Designing a Minibinder for a SoxY Domain Protein

The target is an Ig-like SoxY domain-containing protein from unclassified Betaproteobacteria.

Target sequence: MKRRRFLALSLISLPFSTAGQPNAHVSTIDPLVRSFTGGKDVLPGKVTLVLPRIADNGHSVPMTVTVDSPMTPAEHVRAVHLISEKNPVRDMASFYFGPHLARAEFSSRLRLNGSQRVVAIAELSDGSFWSDMVQIEVREAACTED

Starting minibinder sequence: MEIIEAFEDEDIIFEIYVDIEGGILEIYAKVRDKKGKIVVLAFGFDANDINSDDLEKIIEYLKEEAKEYLQ

The predicted pose of the binder on its target:
Amino acid sequence: MKRRRFLALSLISLPFSTAGQPNAHVSTIDPLVRSFTGGKDVLPGKVTLVLPRIADNGHSVPMTVTVDSPMTPAEHVRAVHLISEKNPVRDMASFYFGPHLARAEFSSRLRLNGSQRVVAIAELSDGSFWSDMVQIEVREAACTED
Amino acid sequence: MEIIEAFEDEDIIFEIYVDIEGGILEIYAKVRDKKGKIVVLAFGFDANDINSDDLEKIIEYLKEEAKEYLQ
Repeated sequence: MKRRRFLALSLISLPFSTAGQPNAHVSTIDPLVRSFTGGKDVLPGKVTLVLPRIADNGHSVPMTVTVDSPMTPAEHVRAVHLISEKNPVRDMASFYFGPHLARAEFSSRLRLNGSQRVVAIAELSDGSFWSDMVQIEVREAACTED
Repeated sequence: MEIIEAFEDEDIIFEIYVDIEGGILEIYAKVRDKKGKIVVLAFGFDANDINSDDLEKIIEYLKEEAKEYLQ
């Protein structure tokens, strides 16, 4: 009766793929992100930010944000912040949700000054922060400051 | 969802949306300043508890609150 002990060597054959993870880091927008989160970590997930992959016109880009939440007193969304990578005013939008809403979803239109990443950060009722990040190509940028 | 009030005052654009879903009156106050920054305040109320005078007061309150968030 001999049992072989092979624990699989799980660490050797993993390919180190440089394309294995989406770029979900919010560190590239750190100072503004910290102002919203008070320095708490921001995790990817729960938030869905929908932008077109390509916008012909940056003056009026459709956007929908949805947060996965039951919107109950025990578990709900307090706020969502949209942060631009490159716009002169990087805190493009903030949504504050009061009591009794049926869902955490809102649609609007954004002004984007060019191709960039946009981040949505949600603050949940438990004090946690969650995010989504979307890359958009803009063919005709919004006019600067006007 | 229906826009019930839209106007522009001193380079600020206001839009008020009202919707009823499952007996809940949902009010969204969206403001946009000249630089393109947006703030939305969203509140739900029991539709049976809100008359037209209450709705008018709530809308005026939300307009003022949304301006303060723009600062």

Every structure and binding outcome described here comes from computation rather than experiment.

Trial 1. The swap is Lys30Glu, in the binder's third strand, where the lysine rests against target Phe106 and hydrogen-bonds to target Ser108. The change is predicted to boost binding, so the variant replaces the starting sequence as the baseline, the best design so far. Glutamate keeps both contacts, and three more appear: binder Arg32 hydrogen-bonds to target Ser108, binder Lys34 forms a backbone hydrogen bond with target Arg111, and binder Lys37 reaches target Val89. A negative charge plausibly suits a stretch of target that carries Arg109 and Arg111, although Glu30 forms no salt bridge itself.

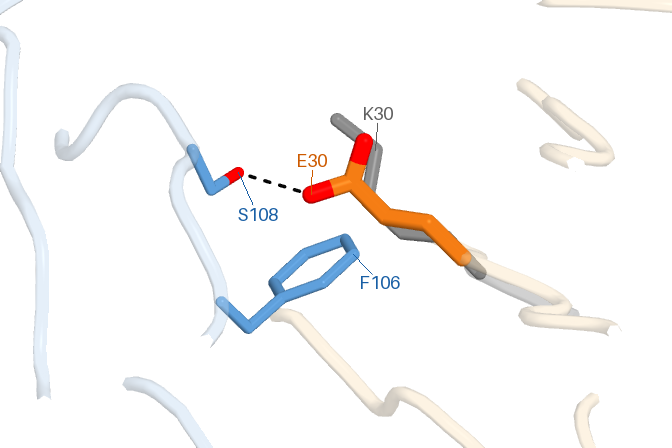
Lys30Glu is shown with target Phe106 and Ser108, with the old side chain in gray, the new one in orange and target residues in blue. The close-ups each come from a single predicted structure, whose polar contacts are dashed; the text goes by what most predictions agree on, which may be fewer bonds.

Trial 2. Phe43Val/Gly44Asn alters the binder's fourth strand. Phe43 lies against target Gly98, and Gly44 shares a backbone hydrogen bond with target Pro99. By the score, the variant is inferior to the baseline. Val43 only grazes target Leu101, while Asn44 touches target His100 but lacks the bond to Pro99. A salt bridge between binder Glu21 and target Arg103 also disappears. This end of the strand probably fits the target loop less closely, but either swap could be responsible.

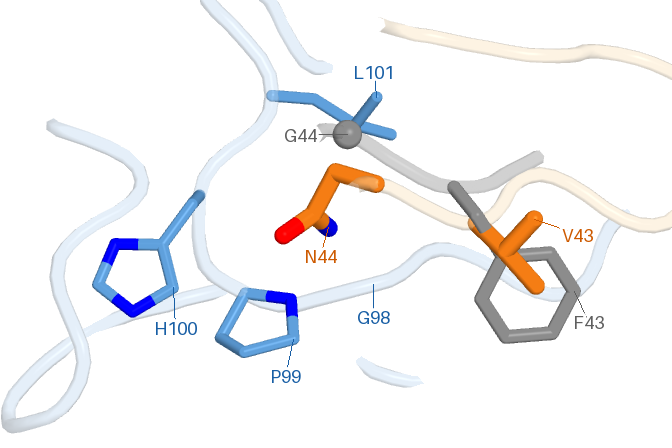
Phe43Val/Gly44Asn is shown with target Gly98, Pro99, His100 and Leu101.

Trial 3. Lys35Asn changes a binder loop residue that touches target Val89. Predicted binding is essentially unchanged, and the baseline stays. Asparagine maintains the contact, which suggests that it needs neither a long side chain nor a positive charge. The bridge from binder Glu21 to target Arg103 is lost here too, at no evident cost.

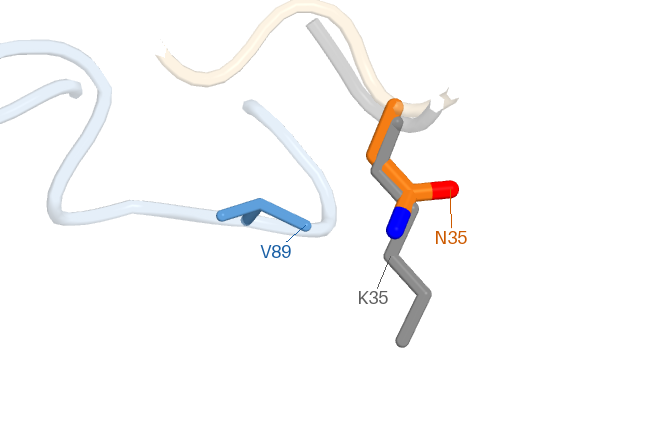
Lys35Asn is shown with target Val89, with the old binder laid onto the new pose.

Trial 4. In the binder's fourth strand, Lys37Leu replaces a residue that contacts target Val89 and forms a salt bridge with target Asp91. This swap is predicted to diminish binding sharply and is discarded. The variant cannot be placed reliably on the target, so its contacts are unknown. Leucine offers no charge to pair with Asp91, and the missing bridge is a likely cause.

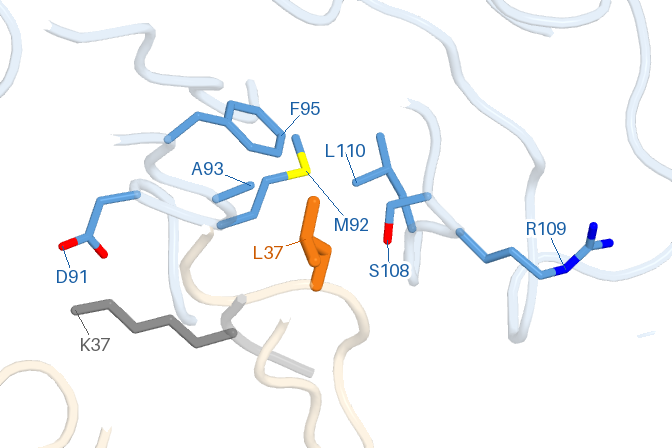
Lys37Leu is laid onto the earlier design's pose, with target Asp91, Met92, Ala93, Phe95, Ser108, Arg109 and Leu110.

Trial 5. Tyr28Asn falls in the binder's third strand, where the tyrosine lies against target Phe106. The result is inferior by the score, leaving the baseline in place. Asn28 makes no consistent contact with the target. Binder Met1 and Tyr17 also lose touch with Phe106, and binder Glu21 with target Ala102. The large ring appears to support a cluster of side chains around Phe106 that a small polar amide cannot hold together.

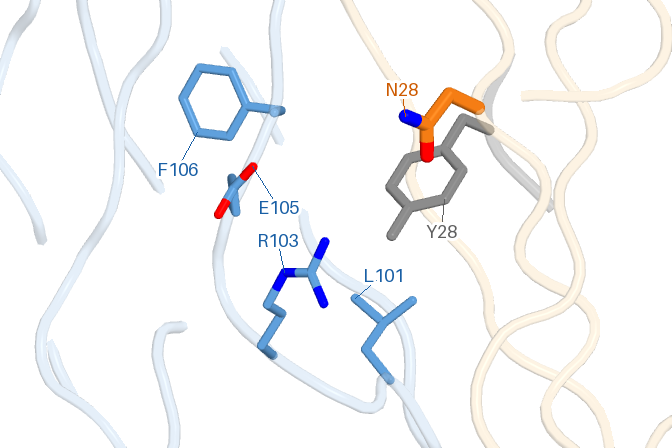
Tyr28Asn is shown with target Leu101, Arg103, Glu105 and Phe106.

Trial 6. Ala42Gly removes a methyl group from the binder's fourth strand. The alanine touches target Leu101, and its backbone hydrogen-bonds to those of target Tyr96 and Gly98. The variant scores level with the baseline and is not adopted. Glycine keeps both hydrogen bonds but gives up Leu101, which binder Tyr28 now contacts, while binder Glu30 slips off target Phe106. The backbone seems to do the main work here, with the tyrosine perhaps compensating for the missing methyl.

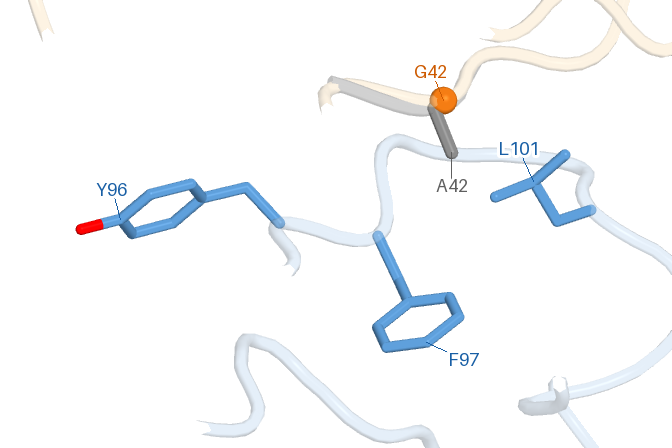
Ala42Gly is shown with target Tyr96, Phe97 and Leu101.

Trial 7. Glu21Val/Leu41Asn spans two binder strands. Glu21, in the second, touches target Ala102 and forms the salt bridge with target Arg103; Leu41, in the fourth, sits against target Tyr96. Together the swaps are predicted to diminish binding greatly, and the baseline stands. No trustworthy arrangement of the complex emerges. Asparagine is a poor substitute for leucine beside an aromatic ring and is less suited to a strand, which may explain the drop, though this trial cannot separate the two swaps.

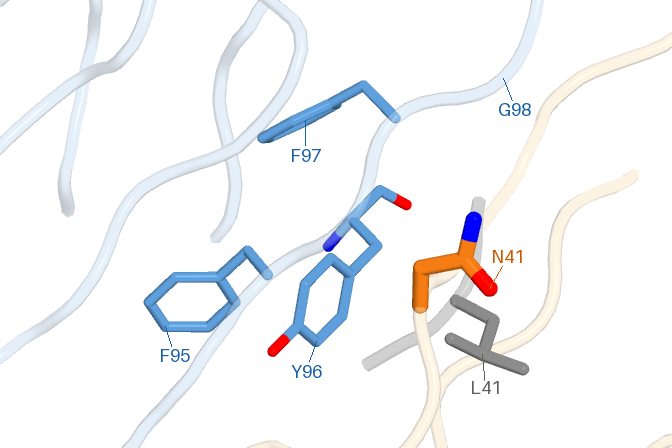
Leu41Asn is laid onto the earlier design's pose, with target Phe95, Tyr96, Phe97 and Gly98.

Trial 8. Asp19Asn neutralizes a residue of the binder's second strand that only brushes target Arg103. The score shows no appreciable difference, so the baseline is retained. Asn19 has no persistent target contact. The aspartate is probably too peripheral for its charge to matter much.

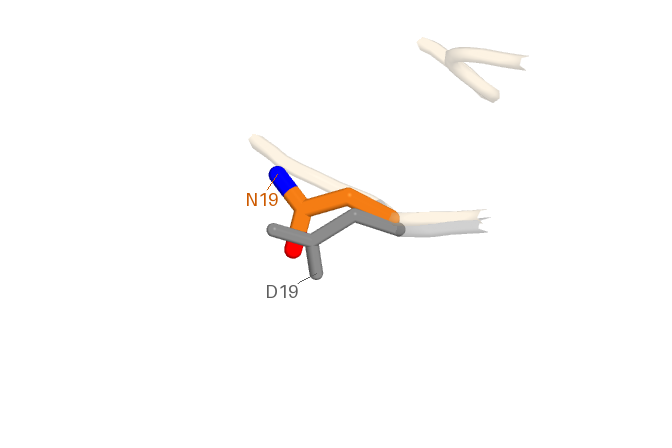
Asp19Asn is shown with the old binder laid onto the new pose and no target residue near enough to draw.

Trial 9. Lys37Arg puts a different basic side chain at the binder position that touches target Val89 and pairs with target Asp91. Binding is predicted to diminish, and lysine stays. Arginine contacts Asp91 and preserves the salt bridge, but it loses Val89, and the backbone hydrogen bond between binder Lys34 and target Arg111 disappears. Charge alone therefore seems insufficient. Arginine costs less than leucine does in trial 4, yet its broad guanidinium group may fit less well than lysine's slender tip.

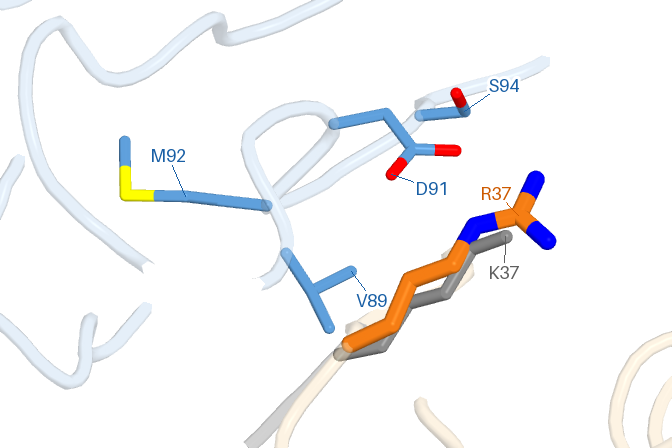
Lys37Arg is shown with target Val89, Asp91, Met92 and Ser94.

Trial 10. Glu26Leu is a swap in the binder's third strand. The glutamate lies against target Leu101 and Ala102 and hydrogen-bonds to the Ala102 backbone. The leucine variant proves inferior by the score and is set aside. Leu26 makes only glancing contact with Leu101. Binder Met1 and Tyr17 come away from target Phe106, and binder Glu21 from Ala102. Although these target side chains are nonpolar, their backbone offers a polar partner, and a hydrogen bond to it probably secures this loop better than added hydrophobicity does.

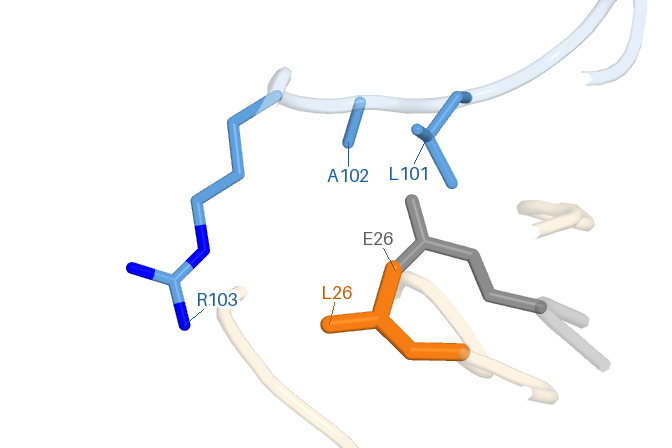
Glu26Leu is shown with target Leu101, Ala102 and Arg103.

Trial 11. Arg32Tyr, also in the binder's third strand, replaces a residue that hydrogen-bonds to target Ser108 and to the backbone of target Arg109. The swap is predicted to diminish binding, so the baseline holds. Tyrosine finds no lasting contact, and the bridge from binder Glu21 to target Arg103 is again absent. Arginine's flexibility and several hydrogen-bond donors likely let it reach partners that a rigid ring with one hydroxyl cannot.

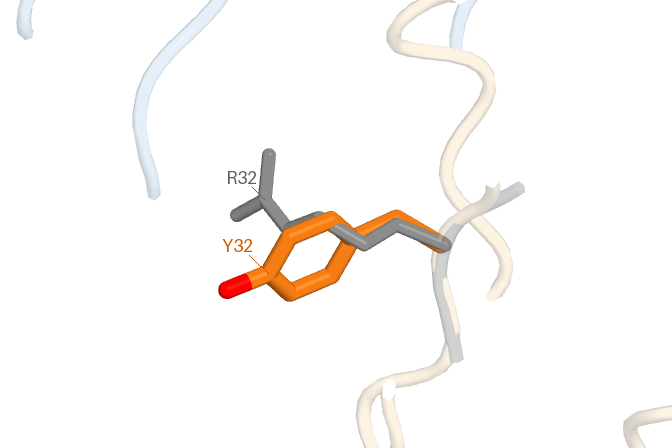
Arg32Tyr is shown with the old binder laid onto the new pose and no target residue within drawing range.

Trial 12. Ala42Gly/Tyr69Lys combines a strand swap with one in the binder's helix. Ala42 touches target Leu101 and makes backbone hydrogen bonds with target Tyr96 and Gly98, while Tyr69 leans on that same Tyr96. The pair is superior by the score and becomes the baseline. Gly42 keeps the backbone bonds, and Lys69 still contacts Tyr96. As in trial 6, binder Tyr28 takes over Leu101 and binder Glu30 leaves target Phe106. Because Ala42Gly alone is neutral, the gain points to Tyr69Lys, by itself or in concert with the glycine. Lysine can lay its chain and positive charge against an aromatic ring, but the contacts do not establish why it helps.

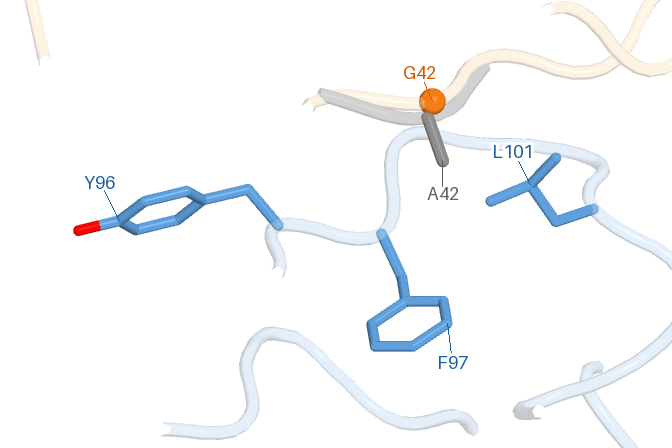
Ala42Gly is shown with target Tyr96, Phe97 and Leu101.

Trial 13. Val40Thr/Gly44Trp changes two residues of the binder's fourth strand. Val40 contacts target Phe95 and Phe106 and forms backbone hydrogen bonds with target Ser94 and Tyr96; Gly44 bonds to the backbone of target Pro99. The variant is far inferior by the score and is dropped. Its position on the target is too uncertain for contacts to be read. Threonine would bring a hydroxyl up to two nonpolar rings, and tryptophan could crowd the Pro99 loop, so either or both may be at fault.

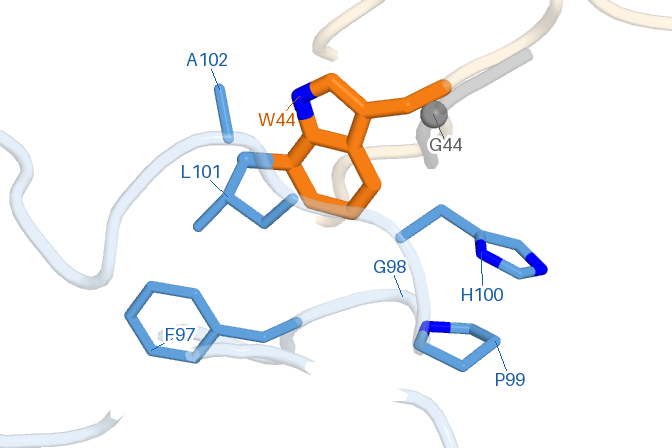
Gly44Trp is shown with target Phe97, Gly98, Pro99, His100, Leu101 and Ala102.

Trial 14. Tyr28Val/Gly44Leu replaces the binder tyrosine that now touches target Leu101 and Phe106, along with the glycine bonded to target Pro99. A large fall in binding is predicted, and the baseline remains. Val28 has no stable target contact, while Leu44 meets target His100 and Leu101 but lacks the Pro99 bond. Binder Met1 and Tyr17 lose Phe106, and binder Glu21 loses target Ala102. These losses echo trials 2 and 5, suggesting that position 28 needs size and position 44 has little room, though the cost cannot be divided between them.

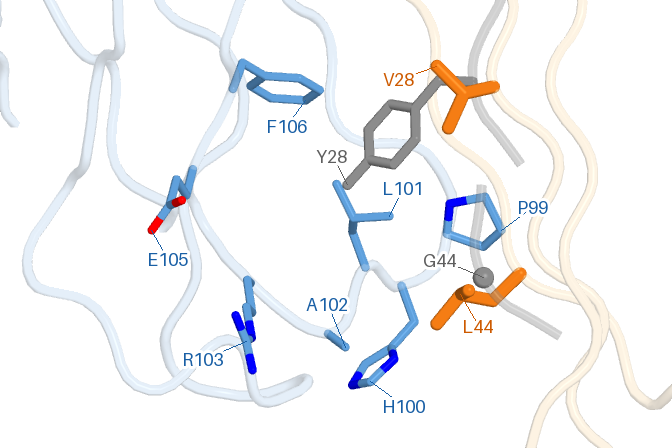
Tyr28Val/Gly44Leu is shown with target Pro99, His100, Leu101, Ala102, Arg103, Glu105 and Phe106.

Trial 15. Lys35Asn returns on the current baseline, where the binder's loop lysine still touches target Val89. The two designs are comparable by the score, and the swap is not kept. Asparagine holds the Val89 contact, while binder Glu21 loses its contact with target Ala102. Position 35 thus appears to accept either side chain in both backgrounds.

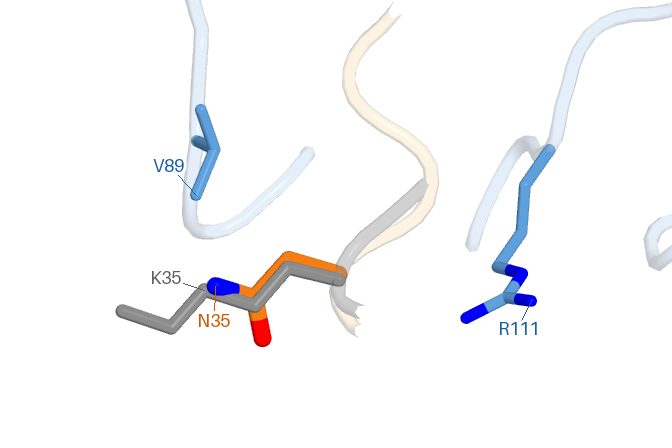
Lys35Asn is shown with target Val89 and Arg111.

Trial 16. Glu21Val now appears alone. This second-strand glutamate of the binder contacts target Ala102 and Arg103 and forms a salt bridge with the latter. Predicted binding hardly moves, so the baseline is unchanged. Valine keeps the Ala102 contact, and binder Glu26 picks up a salt bridge with Arg103, which may offset the loss. This tolerance makes Leu41Asn the likelier cause of the drop in trial 7, although that trial uses an earlier baseline.

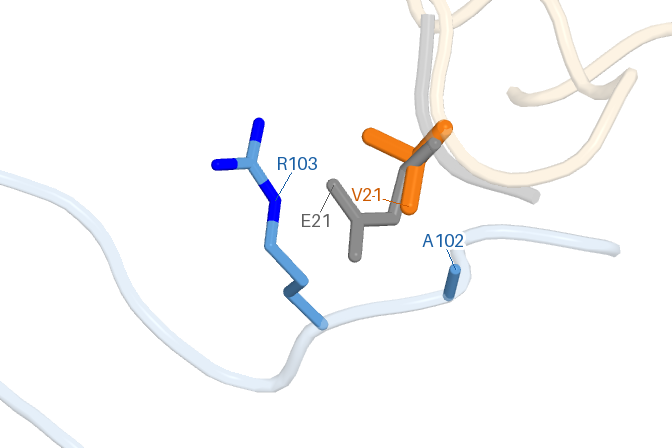
Glu21Val is shown with target Ala102 and Arg103.

Trial 17. Glu21Val/Ala29Val joins the swap of the binder glutamate that touches target Ala102 and pairs with target Arg103 to one at a third-strand alanine with no regular target contact. The combination is predicted to boost binding and becomes the baseline. Val21 only skims Ala102, Val29 stays clear of the target, and binder Arg32 loses its hydrogen bond to target Ser108, so the contacts do not explain the gain. Since Glu21Val alone is neutral, Ala29Val is implicated, alone or with its partner. Valine favors strands and may steady the binder's own fold between the interface residues Tyr28 and Glu30.

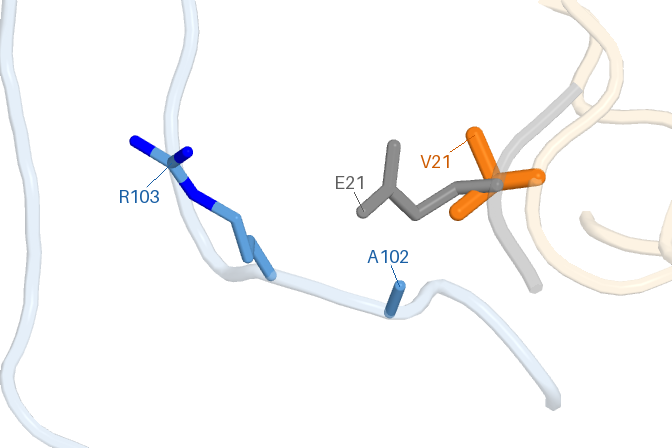
Glu21Val is shown with target Ala102 and Arg103.

The design from trial 17 is the best overall. It carries Glu21Val/Ala29Val/Lys30Glu/Ala42Gly/Tyr69Lys, is far superior to the starting design by the score, and has a confidently predicted interface.

Final minibinder sequence: MEIIEAFEDEDIIFEIYVDIVGGILEIYVEVRDKKGKIVVLGFGFDANDINSDDLEKIIEYLKEEAKEKLQ

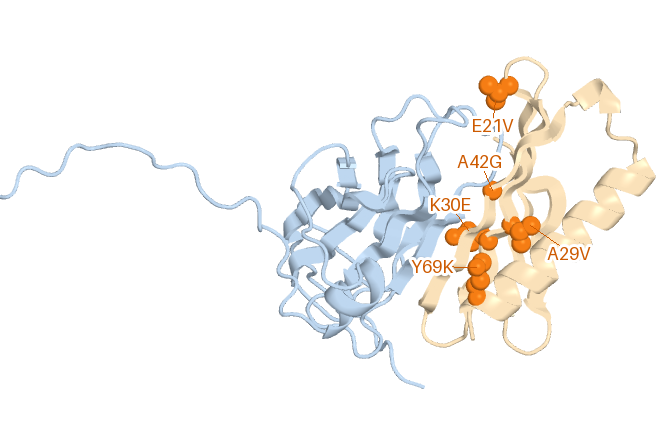
The final complex is shown with the target in pale blue, the binder in pale orange and the side chains that differ from the start as orange spheres.

For this target, the predictions favor a binder strand that pairs backbone to backbone with the stretch from target Met92 to Pro99, through binder positions 38, 40, 42 and 44. Nonpolar side chains line this strand: binder Ile38 meets target Ala93, Val39 and Leu41 meet target Tyr96, Val40 meets target Phe95 and Phe106, and Phe43 meets target Gly98 and Pro99. Position 42 accepts alanine or glycine. Polar residues at 40 or 41, valine at 43 and anything larger than glycine at 44 look best avoided, though these are tested only in paired swaps.

Around that strand, the predictions favor a large aromatic at binder position 28 for target Leu101 and Phe106, and lysine at 37 for target Val89 and Asp91. They also favor side chains that hydrogen-bond: binder Glu26 to the target Ala102 backbone, Glu30 to target Ser108, and Arg32 to the target Arg109 backbone. Lysine at 69 and valine at 29 are favored in the combinations tried, while binder positions 19, 21 and 35 tolerate the loss of their charges. The swaps to avoid are those that shrink Tyr28, trade the hydrogen bonds of Glu26 or Arg32 for hydrophobic bulk, or replace Lys37, even with arginine.